Biochemist: The target is a fimbrial protein from Yersiniaceae.

Target sequence: MKKLSMACRAVPLALLFTGGLAQAQDVPIVFKANIVETTCTMKVTGGTGDGQNNTLKIGVGGKVGLDKLIAGDQATTTAAFSLDIVECPGSLQKLKTSVNGSVSEIPTGIKNNIAQGDGGAQFIGVSIARTSAPDKPFKINSTTDAERLVWTETEIKQDKKVNLTARLTETQANMATTGQFSALATFAFTYE

Starting binder: NNMTIEEIREKYGEDASIIVLKIKGEPDVSVDDLDGLYEIRAELEKEMNEELEKAPEDERDSIREIYELNIENIDKIIEEYQ

Computed backbone of the complex, before any changes:
Amino acid sequence: MKKLSMACRAVPLALLFTGGLAQAQDVPIVFKANIVETTCTMKVTGGTGDGQNNTLKIGVGGKVGLDKLIAGDQATTTAAFSLDIVECPGSLQKLKTSVNGSVSEIPTGIKNNIAQGDGGAQFIGVSIARTSAPDKPFKINSTTDAERLVWTETEIKQDKKVNLTARLTETQANMATTGQFSALATFAFTYE
Amino acid sequence: NNMTIEEIREKYGEDASIIVLKIKGEPDVSVDDLDGLYEIRAELEKEMNEELEKAPEDERDSIREIYELNIENIDKIIEEYQ
């Protein structure tokens, strides 16, 4: 009787050793909790919308004079908007913003989404620049700091925004046509 | 080549934030320069009042500031005609 009881209990004990190996594979997922506070809440002000998806109209009811666009007149071919910081973590070091979109014939201009066959205007793009630096538009789809919006410490901590200007421009001189125009600018915010 | 949210996150990282702005500005046969400026100014004032009416109180200063910036830019050009 004692021999049989000892042998049966030894077999379950060996199986418990293999169970111990399974515990070595249980690595807790602790690291996710530390990532939640590394991003900002951002919004856009200007035009109409919910601050995450807005429509900005340039001109009267979204129409501009072709002759003004060809002449490079900024009064009727631009509109200002802002990217606003609603909240950032106190630990934030760097905030960078890239302008993404379909690239036009020029690397700083977003392409018209409306094709010529659908009545779209040709050889027109929209550029985005700091309102304070209208002659330095961002390169579309760029992740190079010289070609994108690198927020200054003043813009992050004091102003809590940056003013930007959208400008309609010819992508090839004297080639712009009338027609419909709609462009989609996607701002990607990265936190370093 | 408009990128999806997933493509943006793949390029910029999973913690990237995104804001989308649709920009309209249909080129058309020109209007009178001064009349066009006054029409833009009137539209800006109307749109500002509409946006202020529906905005939460803590957003109204930001909205007013950007519309006033656009109106000021138009007013500077109007002054050059007068």

All structures and outcomes here are computed predictions, and none has been confirmed by experiment.

What does the binder mutation Asp28Glu do?

Structural biologist: Asp28, on the binder's strand, forms a salt bridge with target Lys63 and backbone hydrogen bonds with Val64 and Leu66. Predicted binding is reduced. Glutamate keeps the backbone bonds but only rests against Lys63, so its extra length probably misplaces the charge.

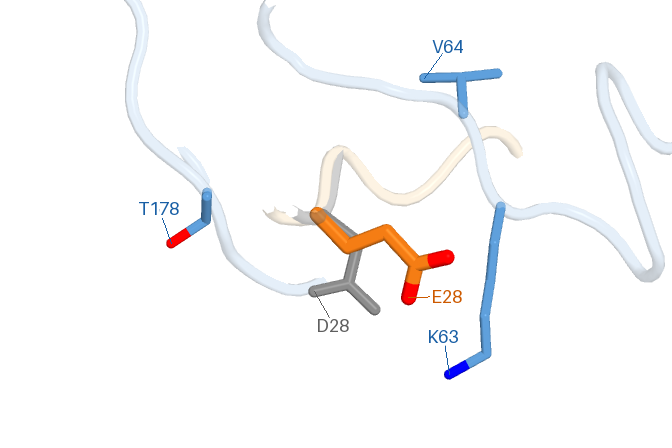
Asp28Glu, with the old side chain gray, the new one orange, and target Lys63, Val64 and Thr178 blue. These views use one predicted model apiece and draw its polar contacts as dashes; a bond that most other predictions lack is treated as absent in the text.

Biochemist: What about Glu43Arg, in the binder's second helix?

Structural biologist: Glu43 hydrogen-bonds to the backbone of target Gly61. This mutant ranks lower. Arginine finds no steady contact, perhaps because it cannot replace glutamate as a hydrogen-bond acceptor.

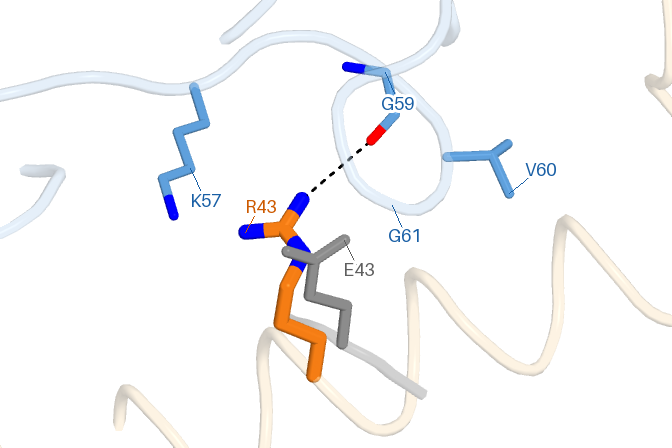
Glu43Arg beside target Lys57, Gly59, Val60 and Gly61.

Biochemist: And Ser62His, in its third helix?

Structural biologist: Ser62 only grazes target Thr45 and Asp84. The mutant is a poorer predicted binder. Histidine lies against target Thr45 and Lys161 and hydrogen-bonds to Ser82 and Asp84. Losses elsewhere, including binder Pro27 against target Leu66, may offset those gains.

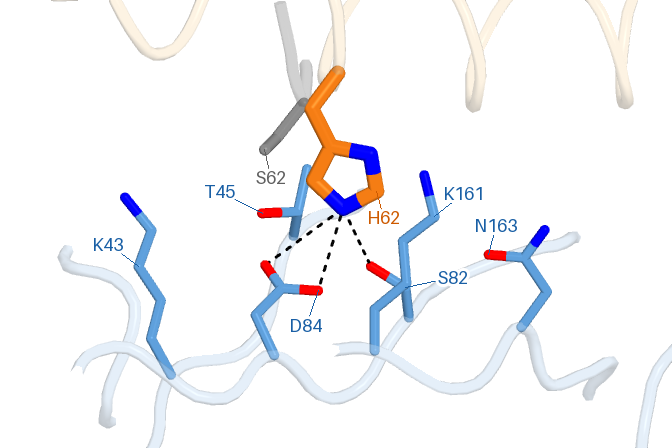
Ser62His with target Thr45, Ser82, Asp84 and Lys161.

Biochemist: How does Glu43Gly fare?

Structural biologist: It removes the side chain that reaches target Gly61, and is predicted to be damaging. Glycine makes no lasting contact. As with arginine, the missing hydrogen bond may matter, and glycine could also loosen the helix.

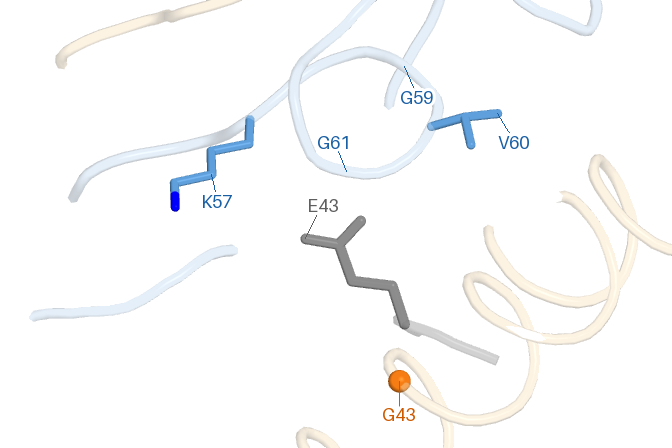
Glu43Gly near target Lys57, Gly59, Val60 and Gly61.

Biochemist: What happens with Asp33Pro?

Structural biologist: Asp33, in a binder loop, forms a salt bridge with target Lys68 while sitting near the like-charged Asp67. Predicted binding is greatly reduced. Proline has no steady partner, and binder Ser30 loses its hydrogen bond to target Asp67. Proline's rigid backbone may reshape the loop.

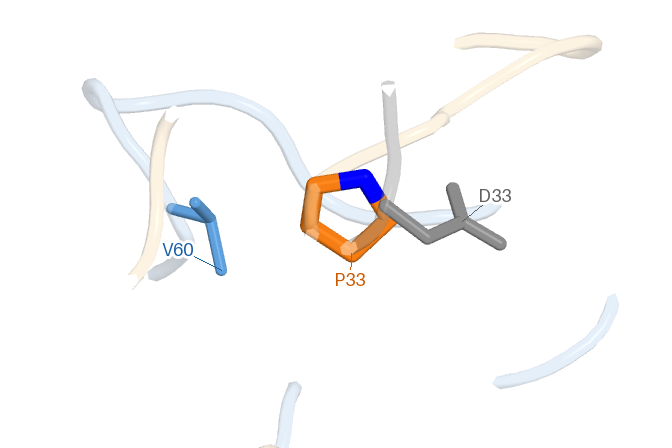
Asp33Pro near target Val60, with the old binder laid onto the new pose.

Biochemist: Suppose Gly25Leu and Asp28Glu come together?

Structural biologist: On the binder's strand, Gly25 brushes target residues including Val64 and Phe181, while Asp28 pairs with Lys63. The double mutant ranks lower. Leu25 contacts target Lys63, Val64 and Phe181, but Glu28 loses its hold, and binder Glu26 loses its backbone bond to Val64. Leucine may displace this end of the strand, though Asp28Glu is unfavorable even alone.

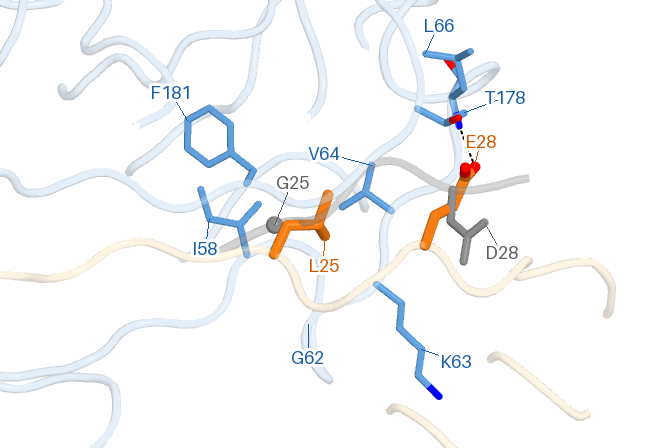
Gly25Leu and Asp28Glu with target Lys63, Val64, Leu66 and Phe181.

Biochemist: And Glu47Arg with Ser62Asn?

Structural biologist: Glu47, in the binder's second helix, rests on target Thr48, and Ser62 lightly touches Thr45 and Asp84. This is a far poorer predicted binder. Arg47 leaves Thr48 and hardly reaches the target, while Asn62 hydrogen-bonds to target Thr45, Ser82, Asp84 and Lys161. Added hydrogen bonds evidently guarantee nothing, but neither mutation can be blamed separately.

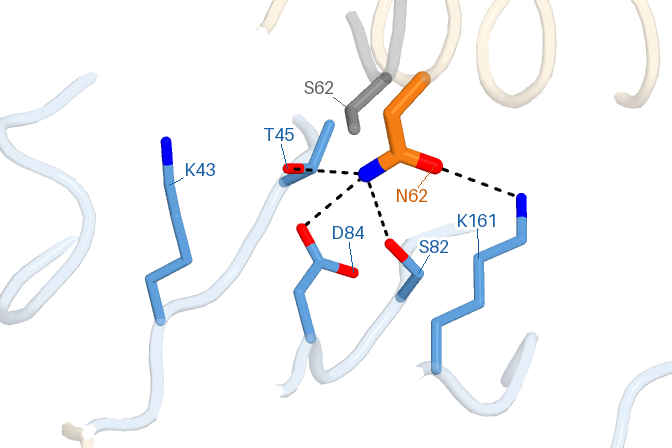
Ser62Asn among target Lys43, Thr45, Ser82, Asp84 and Lys161.

Biochemist: What of Gly36Ile plus Glu43Tyr?

Structural biologist: Both sit in the binder's second helix, where Gly36 skims target Val60 and Glu43 bonds to Gly61. The pair is predicted to be very damaging. The binder adopts a different pose, with neither new residue in steady contact. The added bulk may not fit the original arrangement.

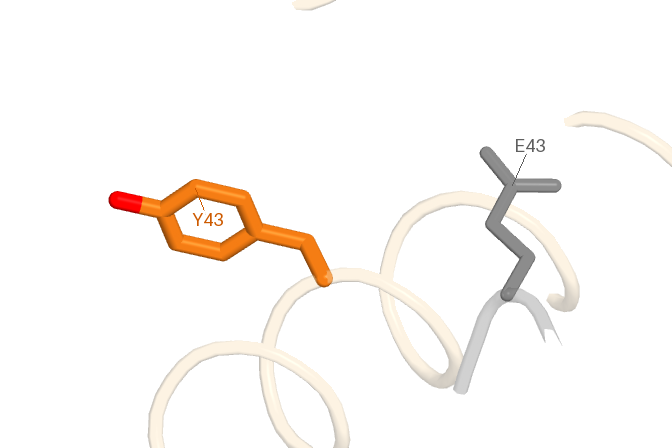
Glu43Tyr, with the old binder laid onto the new pose and no target residue close enough to draw.

Biochemist: What does Ile19Ala do to the binder's strand?

Structural biologist: Ile19 nestles among target Met42, Lys43, Val44, Gln52, Phe187 and Phe189. Predicted binding is essentially unchanged, and the starting design remains the baseline. Alanine retains only the Phe189 contact and the backbone bond to Phe187. Backbone pairing may suffice here despite the lost packing.

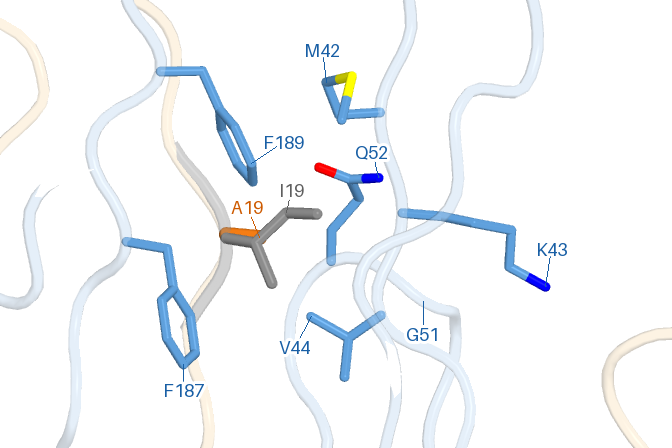
Ile19Ala with target Met42, Val44, Phe187 and Phe189.

Biochemist: And Asp15Met?

Structural biologist: Asp15, in the binder loop before the strand, leans on target Thr39. The mutant ranks lower. Methionine only brushes target Glu37, Thr39 and Tyr191, suggesting that this hydrophobic side chain finds no pocket among those polar neighbors.

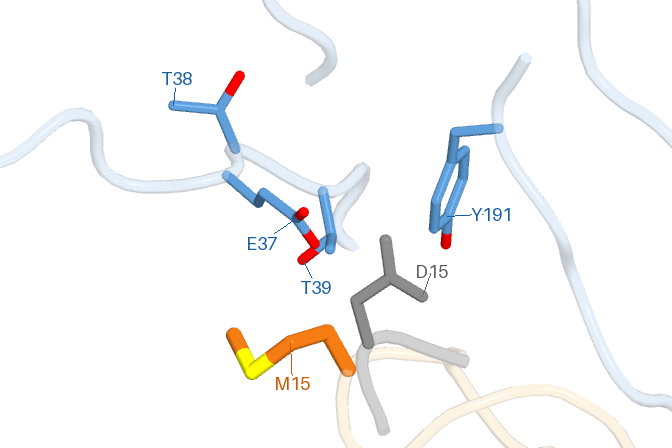
Asp15Met near target Glu37, Thr38, Thr39 and Tyr191.

Biochemist: How about Ile23Leu?

Structural biologist: Ile23, midway along the binder's strand, contacts target Ile58 and Val126 and pairs with the backbone of Ala183. Predicted binding is improved, and this becomes the baseline. Leucine keeps those contacts and also reaches target Leu56 and Ala166. Branching farther from the backbone probably suits this hydrophobic pocket better.

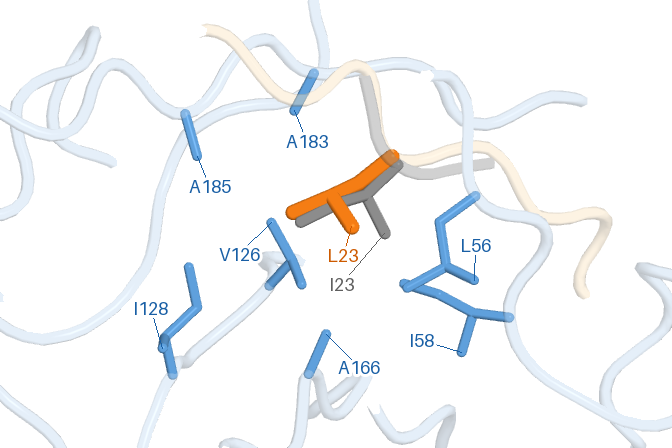
Ile23Leu among target Leu56, Ile58, Val126, Ala166 and Ala183.

Biochemist: On that baseline, what do Val20Ile and Ile66Lys do?

Structural biologist: The binder's Val20 makes strand backbone bonds with target Gln52 and Asn54, and its Ile66, in the third helix, sits against Thr45, Phe81 and Ser82. The mutant ranks far lower. No reliable pose emerges, so new contacts cannot be read. Burying lysine's charge could be costly, but its effect is not isolated.

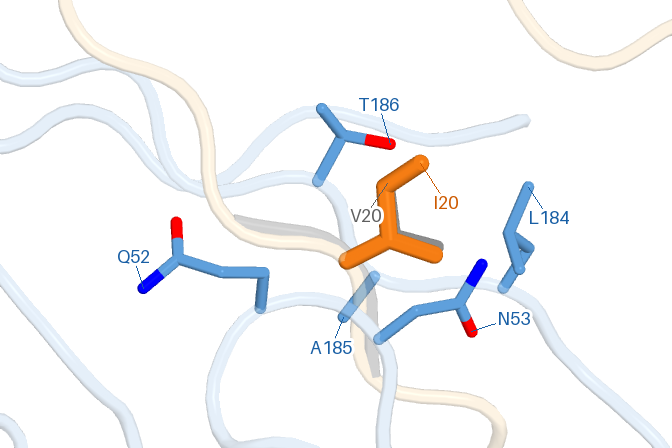
Val20Ile with target Gln52, Asn53, Leu184 and Thr186.

Biochemist: What does Asp28Glu do with Leu23 in place?

Structural biologist: Binder Asp28 still forms its salt bridge with target Lys63. The mutation again reduces predicted binding. Glutamate preserves the backbone bonds and touches Lys63 without pairing charges, which supports a preference for the shorter acid.

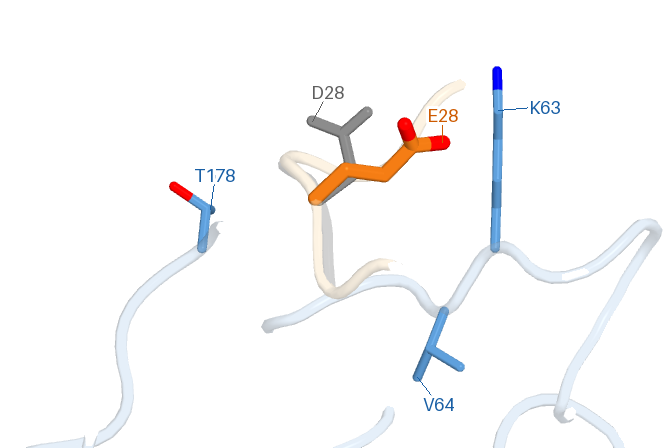
Asp28Glu beside target Lys63, Val64 and Thr178.

Biochemist: And Lys11Gln together with Lys22Val?

Structural biologist: Lys11, in the binder's first helix, hydrogen-bonds to the backbone of target Asn141. Lys22, on its strand, pairs with target Asn54 and Leu56 and touches Thr55 and Leu184. The mutations are predicted to be tolerated, without a clear gain, so the baseline stays. Gln11 has no steady contact, while Val22 keeps the backbone pairing and Thr55, which may be all this position needs.

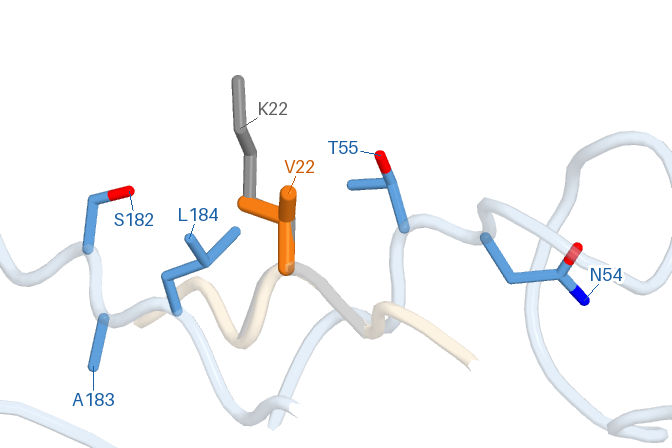
Lys22Val with target Asn54, Thr55 and Leu184.

Biochemist: What about Lys24Val?

Structural biologist: Binder Lys24 lies against target Thr55 and makes backbone bonds with Leu56 and Ile58. The result is a poorer predicted binder. Valine keeps all of that and adds target Lys57 and Ser182, so the contacts do not explain the drop.

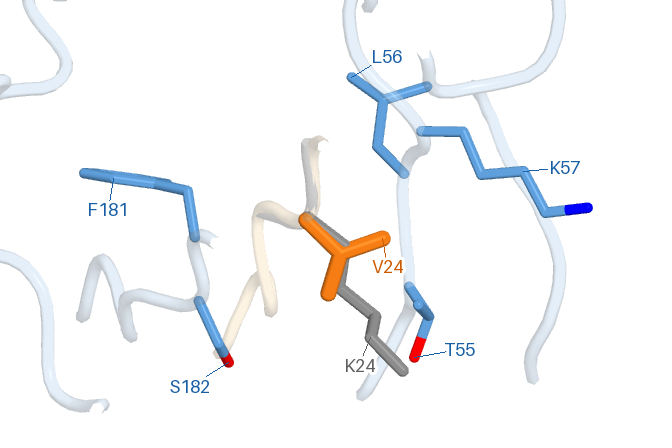
Lys24Val beside target Thr55, Leu56, Lys57 and Ser182.

Biochemist: How do Ser17Thr and Ile77Val fare?

Structural biologist: Ser17, early in the binder's strand, touches and hydrogen-bonds to target Phe189 and Tyr191. Ile77, in its third helix, rests on target Ala75 and Thr76. This mutant ranks higher, and both mutations join the baseline. Thr17 keeps serine's contacts, adding target Met42 and a hydrogen bond to the Cys40 backbone, while Val77 scarcely reaches its neighbors. Threonine's extra methyl and liking for strands plausibly help, but the credit belongs to the pair.

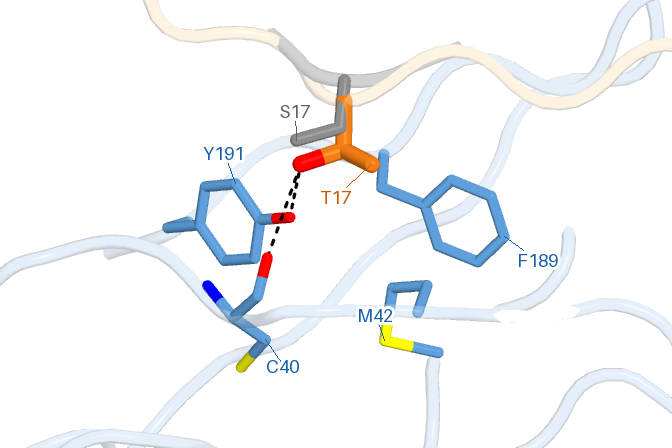
Ser17Thr with target Cys40, Met42, Phe189 and Tyr191.

Biochemist: And Ile66Met?

Structural biologist: Binder Ile66 sits on target Thr45, Phe81 and Ser82. Predicted binding is sharply reduced. Methionine adds target Gly46 and Ala80, but binder Ser62 loses its hydrogen bonds to target Ser82 and Asp84. The longer side chain may nudge the helix out of position.

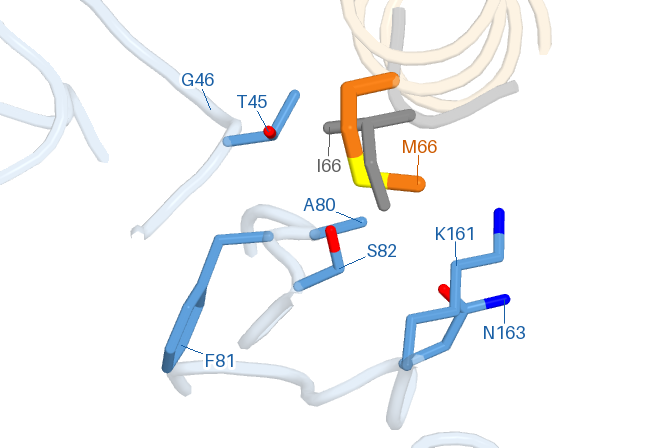
Ile66Met among target Thr45, Gly46, Ala80, Phe81 and Ser82.

Biochemist: Which design comes out best overall?

Structural biologist: The one carrying Ser17Thr, Ile23Leu and Ile77Val. It ranks far higher than the start, and its interface is confidently predicted.

Final binder: NNMTIEEIREKYGEDATIIVLKLKGEPDVSVDDLDGLYEIRAELEKEMNEELEKAPEDERDSIREIYELNIENIDKVIEEYQ

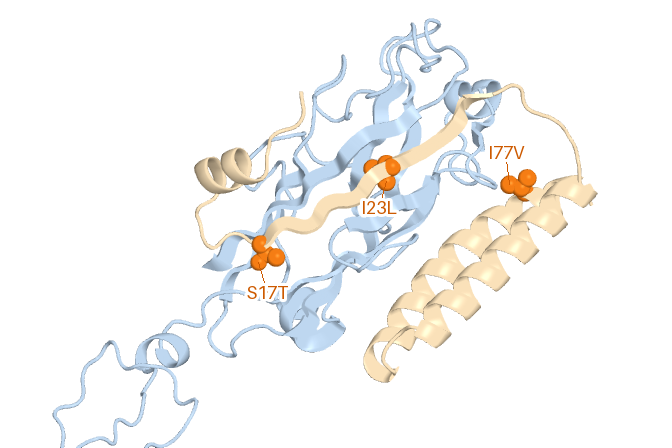
The final complex, with the target pale blue, the binder pale orange, and side chains that differ from the start as orange spheres.

Biochemist: So what does this target want from a binder?

Structural biologist: The predictions favor a strand, binder residues 17 to 28, that pairs with the target's backbone and sets Ile19, Leu21 and Leu23 against hydrophobic side chains. Leucine is preferred to isoleucine at 23, while 19 tolerates alanine. At the strand's ends, they favor a short acid at 28 for target Lys63, and threonine at 17, at least alongside Val77. Lysine is preferred to valine at 24.

Beyond the strand, they favor keeping the binder's Glu43, a small polar residue at 62, and isoleucine at 66 against target Thr45 and Phe81. They argue against proline at 33, methionine at 15 or 66, and larger side chains at 62, even where a replacement touches more of the target.